# Side-chain requirements of an antibody Fv against elongation factor 1-beta

The target is elongation factor 1-beta from Thermoprotei, a protein of the translation machinery.

Target sequence: MGKLVVIIKVFPKDININLDNLVETIRKNLPSYYEIKKYEKVPIAFGLSALVLSITMPEDVKGGTEELENLIRNLGEVSEVNVEYVSRI

Starting Fv: VH: EVQLQQSGAELVRAGSSVKMSCKASGYTFTDYAMNWVKQRPGQGLEWIGYIDPEDDFTKYNEKFKGKTTLTVDKSSSTAYMQLRSLTSEDSAVYFCARALTEEEPGWFGYWGQGTTLTVSS VL: DISMTQGTSSLSARLGDRVTISCRASQDVNGYLNWYQQKPDGTVSLLIYYADNLQSGVPSRFSGSGSGTDYSLTISTLEQEDIATYFCQQAYFHPFTFGGGTKLEIK

The two are predicted to dock like this:
Amino acid sequence: MGKLVVIIKVFPKDININLDNLVETIRKNLPSYYEIKKYEKVPIAFGLSALVLSITMPEDVKGGTEELENLIRNLGEVSEVNVEYVSRI
Amino acid sequence: EVQLQQSGAELVRAGSSVKMSCKASGYTFTDYAMNWVKQRPGQGLEWIGYIDPEDDFTKYNEKFKGKTTLTVDKSSSTAYMQLRSLTSEDSAVYFCARALTEEEPGWFGYWGQGTTLTVSS
Amino acid sequence: DISMTQGTSSLSARLGDRVTISCRASQDVNGYLNWYQQKPDGTVSLLIYYADNLQSGVPSRFSGSGSGTDYSLTISTLEQEDIATYFCQQAYFHPFTFGGGTKLEIK
Repeated sequence: MGKLVVIIKVFPKDININLDNLVETIRKNLPSYYEIKKYEKVPIAFGLSALVLSITMPEDVKGGTEELENLIRNLGEVSEVNVEYVSRI
Repeated sequence: EVQLQQSGAELVRAGSSVKMSCKASGYTFTDYAMNWVKQRPGQGLEWIGYIDPEDDFTKYNEKFKGKTTLTVDKSSSTAYMQLRSLTSEDSAVYFCARALTEEEPGWFGYWGQGTTLTVSS
Repeated sequence: DISMTQGTSSLSARLGDRVTISCRASQDVNGYLNWYQQKPDGTVSLLIYYADNLQSGVPSRFSGSGSGTDYSLTISTLEQEDIATYFCQQAYFHPFTFGGGTKLEIK
């Protein structure tokens, strides 16, 4: 069974959100078949940074990245998510 | 036939470290995650973490982060678990368990026989 | 963390009885529920994966059922070799967690 790598950008709701804590919140709310391999913080505006996550997932998840996007987007600390890149590995 | 052969029982002093092994055979070692599980009498089973031998990615139960280090030696198809700063709470049987499938590390398909660790003060 | 509660820590039954062991998760685990058998000599093996799939080599008298938070392991006709402790385990969220075990004895 093959896997996908998904690069996803996560925008926090405001500058008061600790991004390291947000990564842990995301980890706790994702099913185990999503694995955050690494993350980085990228400046986007005055005092505000986004998370860029590298996540692996099974290639046969129905709807592709839709579930992953919605699980992250529905967290109270998250403003928006954008999938930047999807590749088979 | 998938087999996981664990190293023998250990008796160690509190404050020291121990490294135990799990030698795999009967399958392609790098295709499946190797999990480690702790069993204390009366405490049930606790998942410690897993290592993916292909890329050395590790995932730890937060409870065991800082206590444990998981490694592999691909050339000998052997997984290792090191426990540091041992206390009596670390006295237990430790199992290695291979994932059932490549995609699901949390399905413990095949188990080693266990290694008994006794920590003396 | 997801807590896993088995309905009883021990259970006595007669040879030939139908035995059911229950497991409840503190939140929905979407069928990512496995069952393990630990024999008296300490050996552990997988019985059931993904709620109701029988692992290769496991006798057909074993079956699993359930969904959401409530799951069961059933032994249709208890045999002497089934004396063991049975653990449920969820694999849906990290960390992976086990139930406390149900020790099955012959009375």

The site centres on the target's Pro31–Ser32–Tyr33 loop, flanked by a helix bearing Arg27 to Asn29 and a strand bearing Glu35 and Lys37. Numbering runs sequentially along each chain, and antibody residues are marked heavy or light, while unmarked residues in contact with them are the target's. Each candidate is compared with the template, the best design so far. All structures and outcomes are computed, and none has been tested experimentally.

## 1. Light p.Tyr92Thr

Light Tyr92, in CDR-L3, rests against Pro31 and forms a backbone-to-backbone hydrogen bond with Ser32. With threonine here, predicted binding is greatly reduced, and no reliable pose emerges. Threonine retains the backbone groups, so the loss probably reflects the fit of the tyrosine ring against the proline.

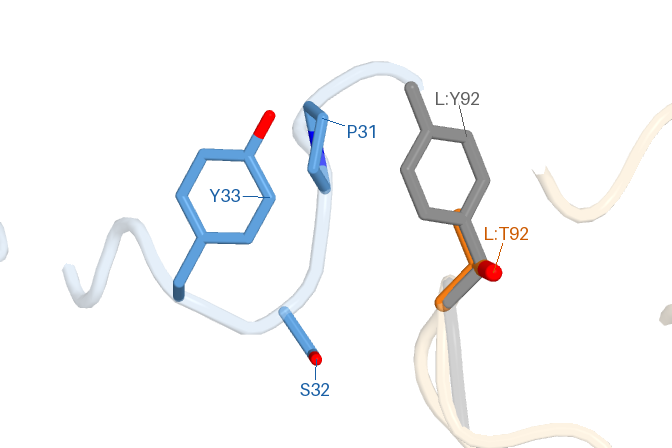
Light p.Tyr92Thr overlaid on the template's pose near Pro31, Ser32 and Tyr33, with the old side chain gray, the new one orange and target residues blue. Throughout, dashed lines are the polar contacts of just the one model drawn; the discussion ignores those that don't recur across predictions.

## 2. Heavy p.Asp55Gln

Heavy Asp55, in CDR-H2, forms a salt bridge with Lys37. The glutamine candidate is a poorer predicted binder, and its placement is uncertain. A neutral amide can accept hydrogen bonds but presumably cannot replace the attraction between opposite charges.

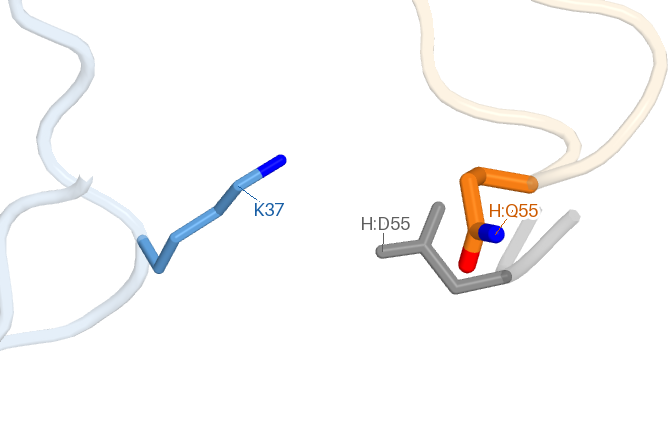
Heavy p.Asp55Gln beside target Lys37.

## 3. Heavy p.Tyr50Val and light p.Phe96Val

Heavy Tyr50, in CDR-H2, hydrogen-bonds to Glu35, while light Phe96, in CDR-L3, lies against Ser32. Replacing both with valine ranks lower and leaves the pose unresolved. The loss of a hydroxyl, of aromatic bulk or of both could be responsible.

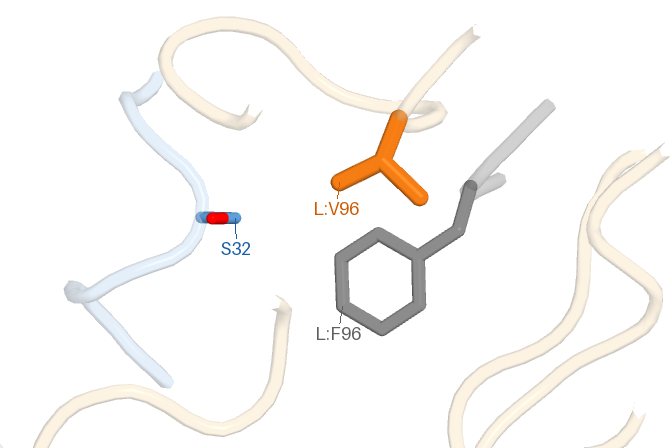
Light p.Phe96Val beside target Ser32.

## 4. Light p.Tyr32Leu and p.Phe93Tyr

Light Tyr32, in CDR-L1, contacts the target's Tyr33, and light Phe93, in CDR-L3, covers Asn29, Leu30 and Pro31. The pair of changes ranks far lower, with no dependable docking. Leucine may match Tyr33 poorly, or the added hydroxyl may crowd the end of the helix; the effects cannot be separated.

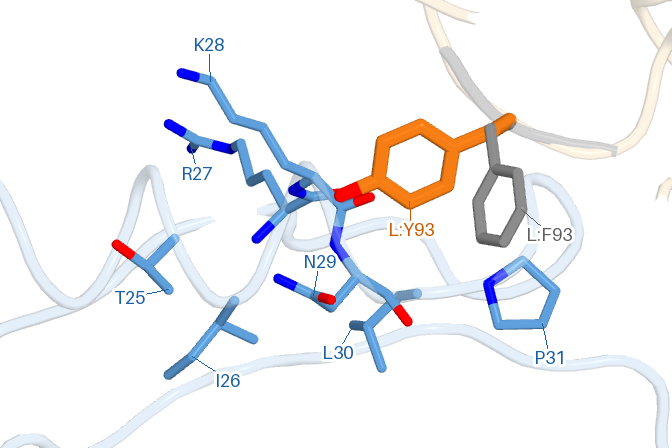
Light p.Phe93Tyr overlaid on the template's pose, along target residues Thr25 to Pro31.

## 5. Heavy p.Asp55Pro and light p.Tyr32Trp

These changes replace the heavy aspartate paired with Lys37 and the light tyrosine that meets Tyr33. Predicted binding is reduced, and the complex is poorly defined. Proline, like glutamine, removes the charge, which might suffice to explain the result, although the bulkier tryptophan could contribute.

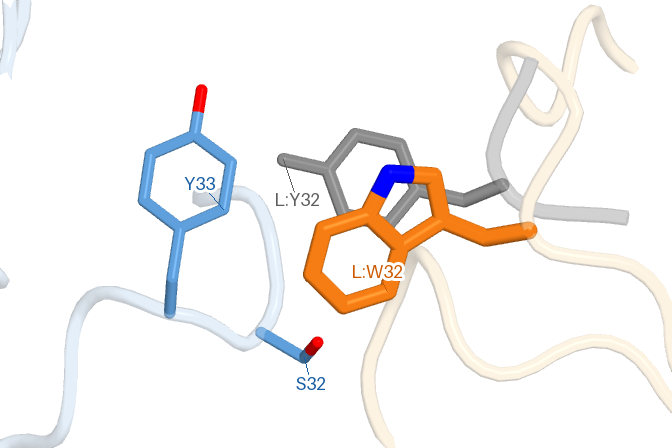
Light p.Tyr32Trp near target Ser32 and Tyr33.

## 6. Heavy p.Pro105Val

Heavy Pro105, in CDR-H3, has no persistent contact with the target. With valine, predicted binding is improved, and this candidate becomes the template. Valine makes no lasting contact either, and heavy Glu103 loses its hydrogen bond to the Met1 backbone. The contacts do not explain the gain, though removing proline's constraint may let the loop settle differently.

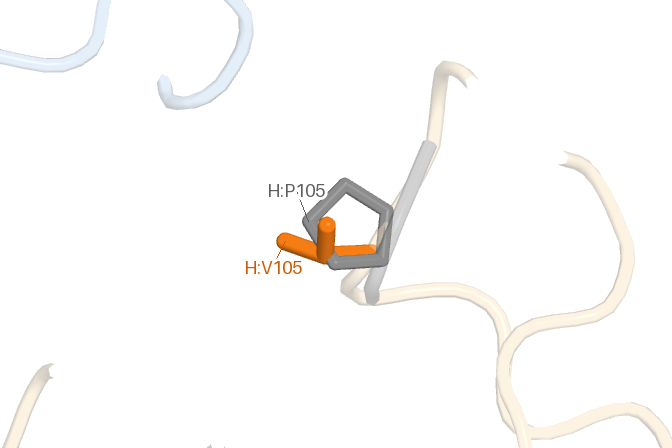
Heavy p.Pro105Val, with no target residue near enough to be drawn.

## 7. Heavy p.Phe57Tyr and light p.Ala91Ser

Heavy Phe57, in CDR-H2, lies across Glu35 and Lys37, and light Ala91, in CDR-L3, hydrogen-bonds to Ser32 through its backbone. Adding a hydroxyl to each gives a poorer predicted binder without a trustworthy pose. Either group might be buried without a partner, but neither is tested alone.

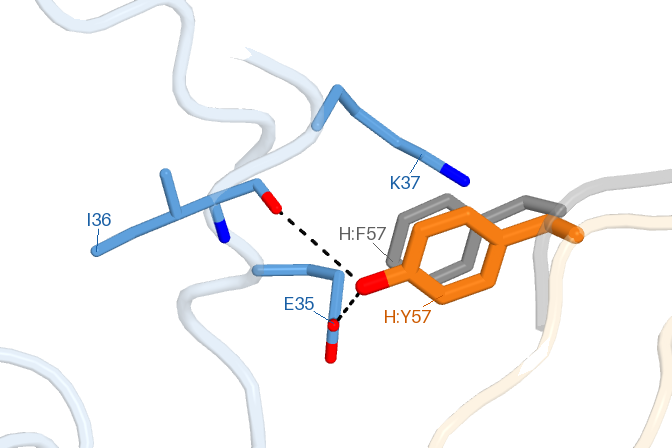
Heavy p.Phe57Tyr against target Glu35, Ile36 and Lys37.

## 8. Heavy p.Tyr50Val

The heavy tyrosine that hydrogen-bonds to Glu35 is now changed by itself. The candidate ranks lower. Valine makes no stable contact with the target, and light Phe93 loses its packing against Pro31. A short nonpolar side chain apparently cannot substitute for a hydroxyl held out toward the carboxylate.

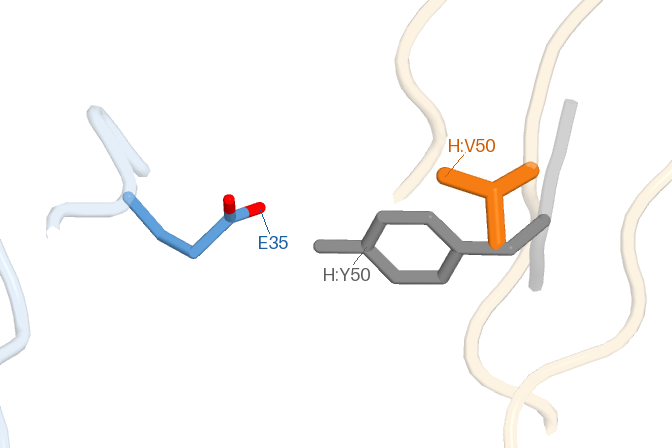
Heavy p.Tyr50Val opposite target Glu35.

## 9. Light p.Tyr92Trp

Tryptophan replaces the light tyrosine that meets Pro31 and Ser32. The result is a much poorer predicted binder whose position cannot be assigned. Since a smaller residue and a larger aromatic both fare badly, this position seems to depend on tyrosine's particular size and shape.

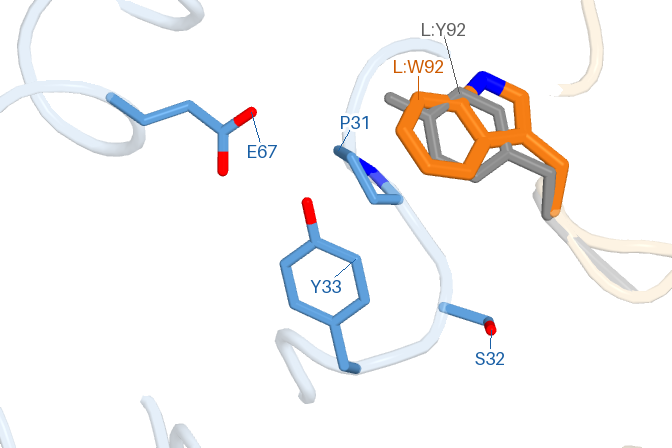
Light p.Tyr92Trp overlaid on the template's pose near Pro31, Ser32, Tyr33 and Glu67.

## 10. Heavy p.Lys59Ile and light p.Tyr92Asp

Heavy Lys59, in CDR-H2, forms a salt bridge with Glu35 while lying near the like-charged Arg27; light Tyr92 sits on Pro31. Predicted binding is sharply reduced, and no convincing pose remains. This agrees with the other light Tyr92 changes, so the cost of losing the salt bridge cannot be judged.

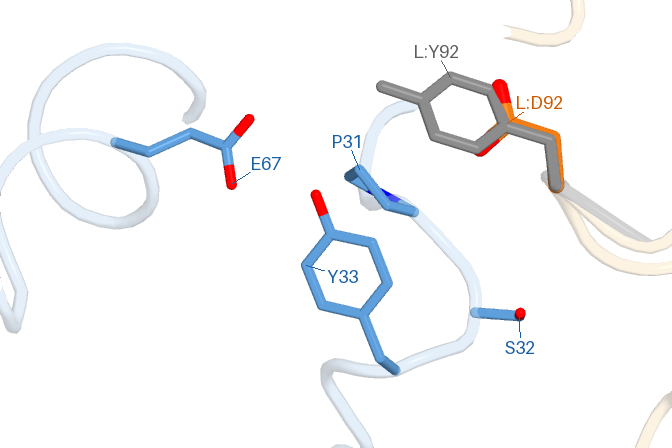
Light p.Tyr92Asp overlaid on the template's pose near Pro31, Ser32, Tyr33 and Glu67.

## 11. Heavy p.Asp52His

Heavy Asp52, in CDR-H2, only grazes Lys37. Histidine here ranks far lower and leaves the docking uncertain. So faint a contact hardly accounts for this, but the aspartate may supply useful negative charge near the lysine or support the loop's shape.

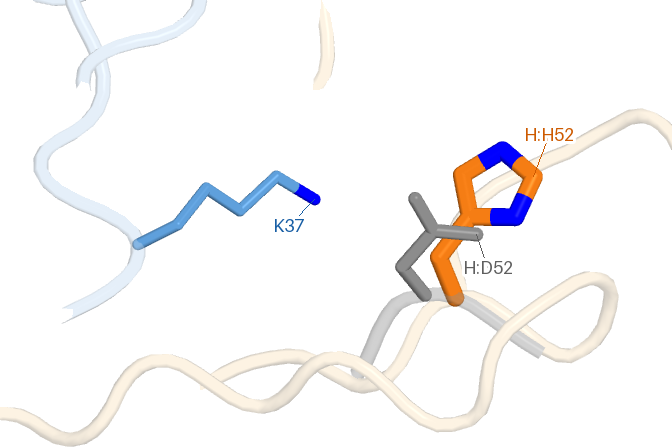
Heavy p.Asp52His near target Lys37.

## 12. Heavy p.Trp107Glu and light p.Phe93Arg

Heavy Trp107, in CDR-H3, has no regular target contact, whereas light Phe93 covers Asn29 to Pro31. The candidate is a better predicted binder, and both changes enter the template.

Light Arg93 hydrogen-bonds to the backbone of Lys28 and Asn29, while heavy Glu107 makes no sustained contact. Elsewhere, heavy Glu104 gains packing against Tyr33, and heavy Glu62 is no longer close to the like-charged Glu24. Arginine plausibly suits the free carbonyls at the end of a helix, but the gain belongs to the pair.

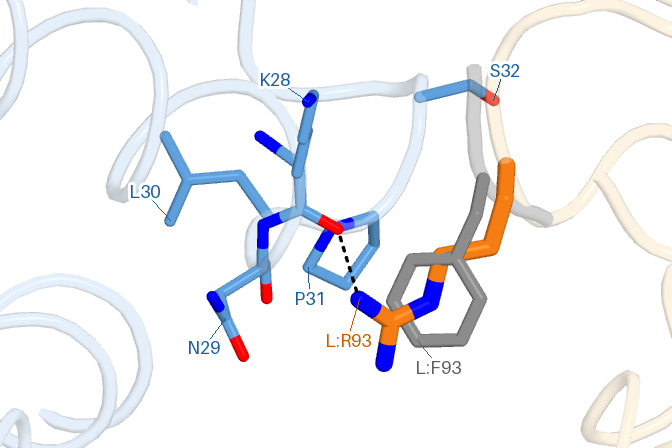
Light p.Phe93Arg alongside target residues Lys28 to Ser32.

## 13. Heavy p.Asp52Tyr and light p.Tyr32Lys

In this template, heavy Asp52 forms salt bridges with Lys3 and Lys37, and light Tyr32 still meets Tyr33. Together the changes leave predicted binding greatly reduced and the pose undetermined. As with histidine, a ring displaces the small acid at heavy position 52, though losing the light-chain aromatic may also matter.

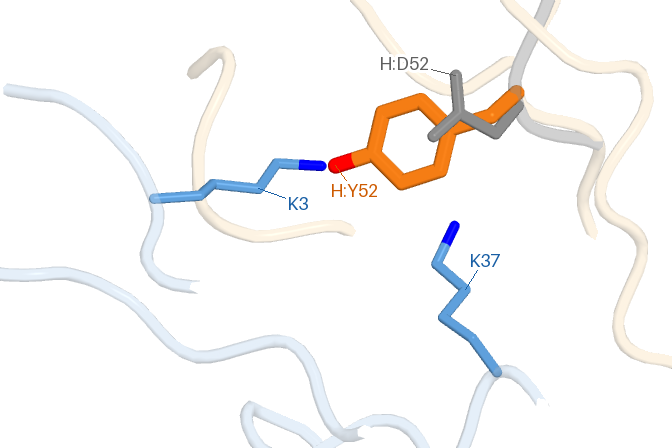
Heavy p.Asp52Tyr overlaid on the template's pose near Lys3 and Lys37.

## 14. Heavy p.Glu104Tyr

Heavy Glu104, in CDR-H3, lies against Tyr33. With tyrosine, predicted binding is greatly improved, and the change is carried forward. The new residue keeps the Tyr33 contact, extends onto Pro58 and hydrogen-bonds to Asp60. Its ring probably suits the two cyclic side chains, while its hydroxyl serves an acid that glutamate would tend to repel.

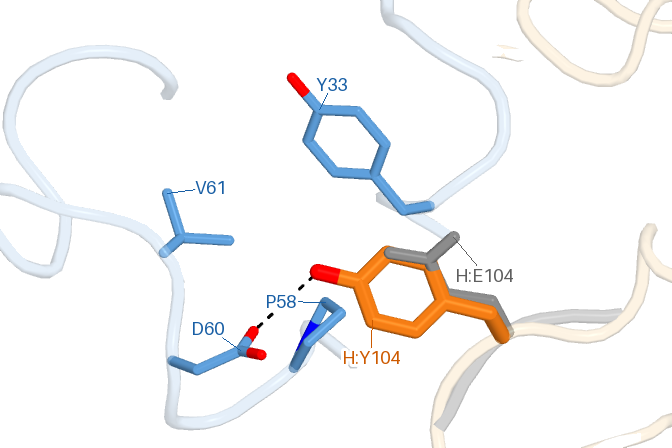
Heavy p.Glu104Tyr among target Tyr33, Pro58, Asp60 and Val61.

## 15. Heavy p.Lys59Arg and light p.Ala91Gln

Heavy Lys59 lies against Glu35 and forms a salt bridge with it, close to Arg27; light Ala91 bonds to Ser32 through its backbone. This candidate ranks higher and becomes the template.

Heavy Arg59 keeps the salt bridge and now packs against Arg27, while light Gln91 preserves the backbone bond. Heavy Glu103 comes near the like-charged Asp60. Flat guanidinium groups can stack despite their charge, which may help here, but neither change is isolated.

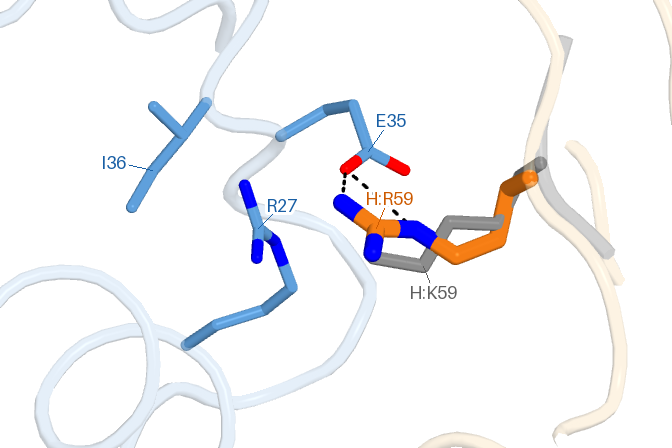
Heavy p.Lys59Arg near target Arg27, Glu35 and Ile36.

## 16. Heavy p.Arg59Lys and light p.Phe96Leu

Heavy Arg59 contacts Glu35 and Arg27, and light Phe96 lies against Ser32. With lysine restored and leucine introduced, the candidate ranks far lower. Neither new residue holds a contact with the target. Because lysine paired with Glu35 in earlier templates, suspicion falls on the loss of the phenylalanine, although the changes may act together.

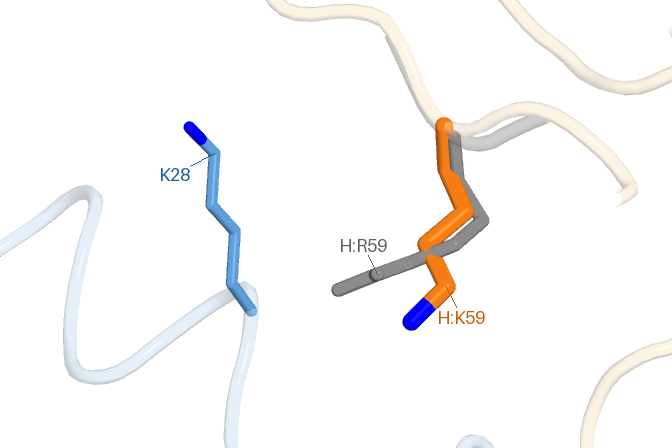
Heavy p.Arg59Lys near target Lys28, with the template overlaid on the candidate's pose.

## The resulting design and what the target favors

Candidate 15 is the best overall, a far better predicted binder than the starting Fv, with a confidently modelled interface. It carries heavy p.Lys59Arg, p.Glu104Tyr, p.Pro105Val and p.Trp107Glu, and light p.Ala91Gln and p.Phe93Arg.

Final Fv: VH: EVQLQQSGAELVRAGSSVKMSCKASGYTFTDYAMNWVKQRPGQGLEWIGYIDPEDDFTRYNEKFKGKTTLTVDKSSSTAYMQLRSLTSEDSAVYFCARALTEEYVGEFGYWGQGTTLTVSS VL: DISMTQGTSSLSARLGDRVTISCRASQDVNGYLNWYQQKPDGTVSLLIYYADNLQSGVPSRFSGSGSGTDYSLTISTLEQEDIATYFCQQQYRHPFTFGGGTKLEIK

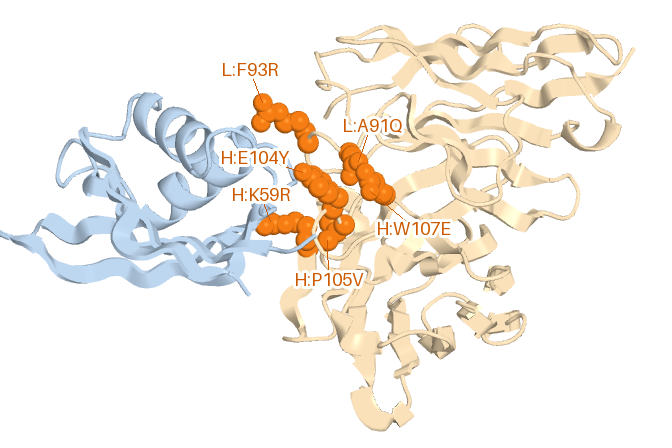
The final complex, with the target pale blue, the Fv pale orange and side chains that differ from the start as orange spheres.

Around the target's Pro31–Tyr33 loop, the predictions favor aromatic packing and backbone hydrogen bonds. Light Tyr92 supplies both, and heavy Tyr104, the clearest single gain, spans Tyr33 and Pro58 while bonding to Asp60. Light Tyr32 and Phe96 appear worth keeping, although they are changed only in combination. Light Gln91 and His94 also meet Ser32, and light Arg93 ends up bonded to the backbone of Asn29 and Leu30.

Along the strand, the predictions favor complementary polar groups: aspartates at heavy 52 and 55 for Lys37, and a tyrosine at heavy 50 with a basic residue at heavy 59 for Glu35. Heavy Phe57 covers both target residues. In CDR-H3, valine is preferred to proline at heavy 105, despite making no steady contact.

They argue against resizing light Tyr92, removing either CDR-H2 aspartate, or shortening heavy Tyr50. Even conservative-looking changes, such as tyrosine to tryptophan, can be costly where the existing side chain appears to fit closely.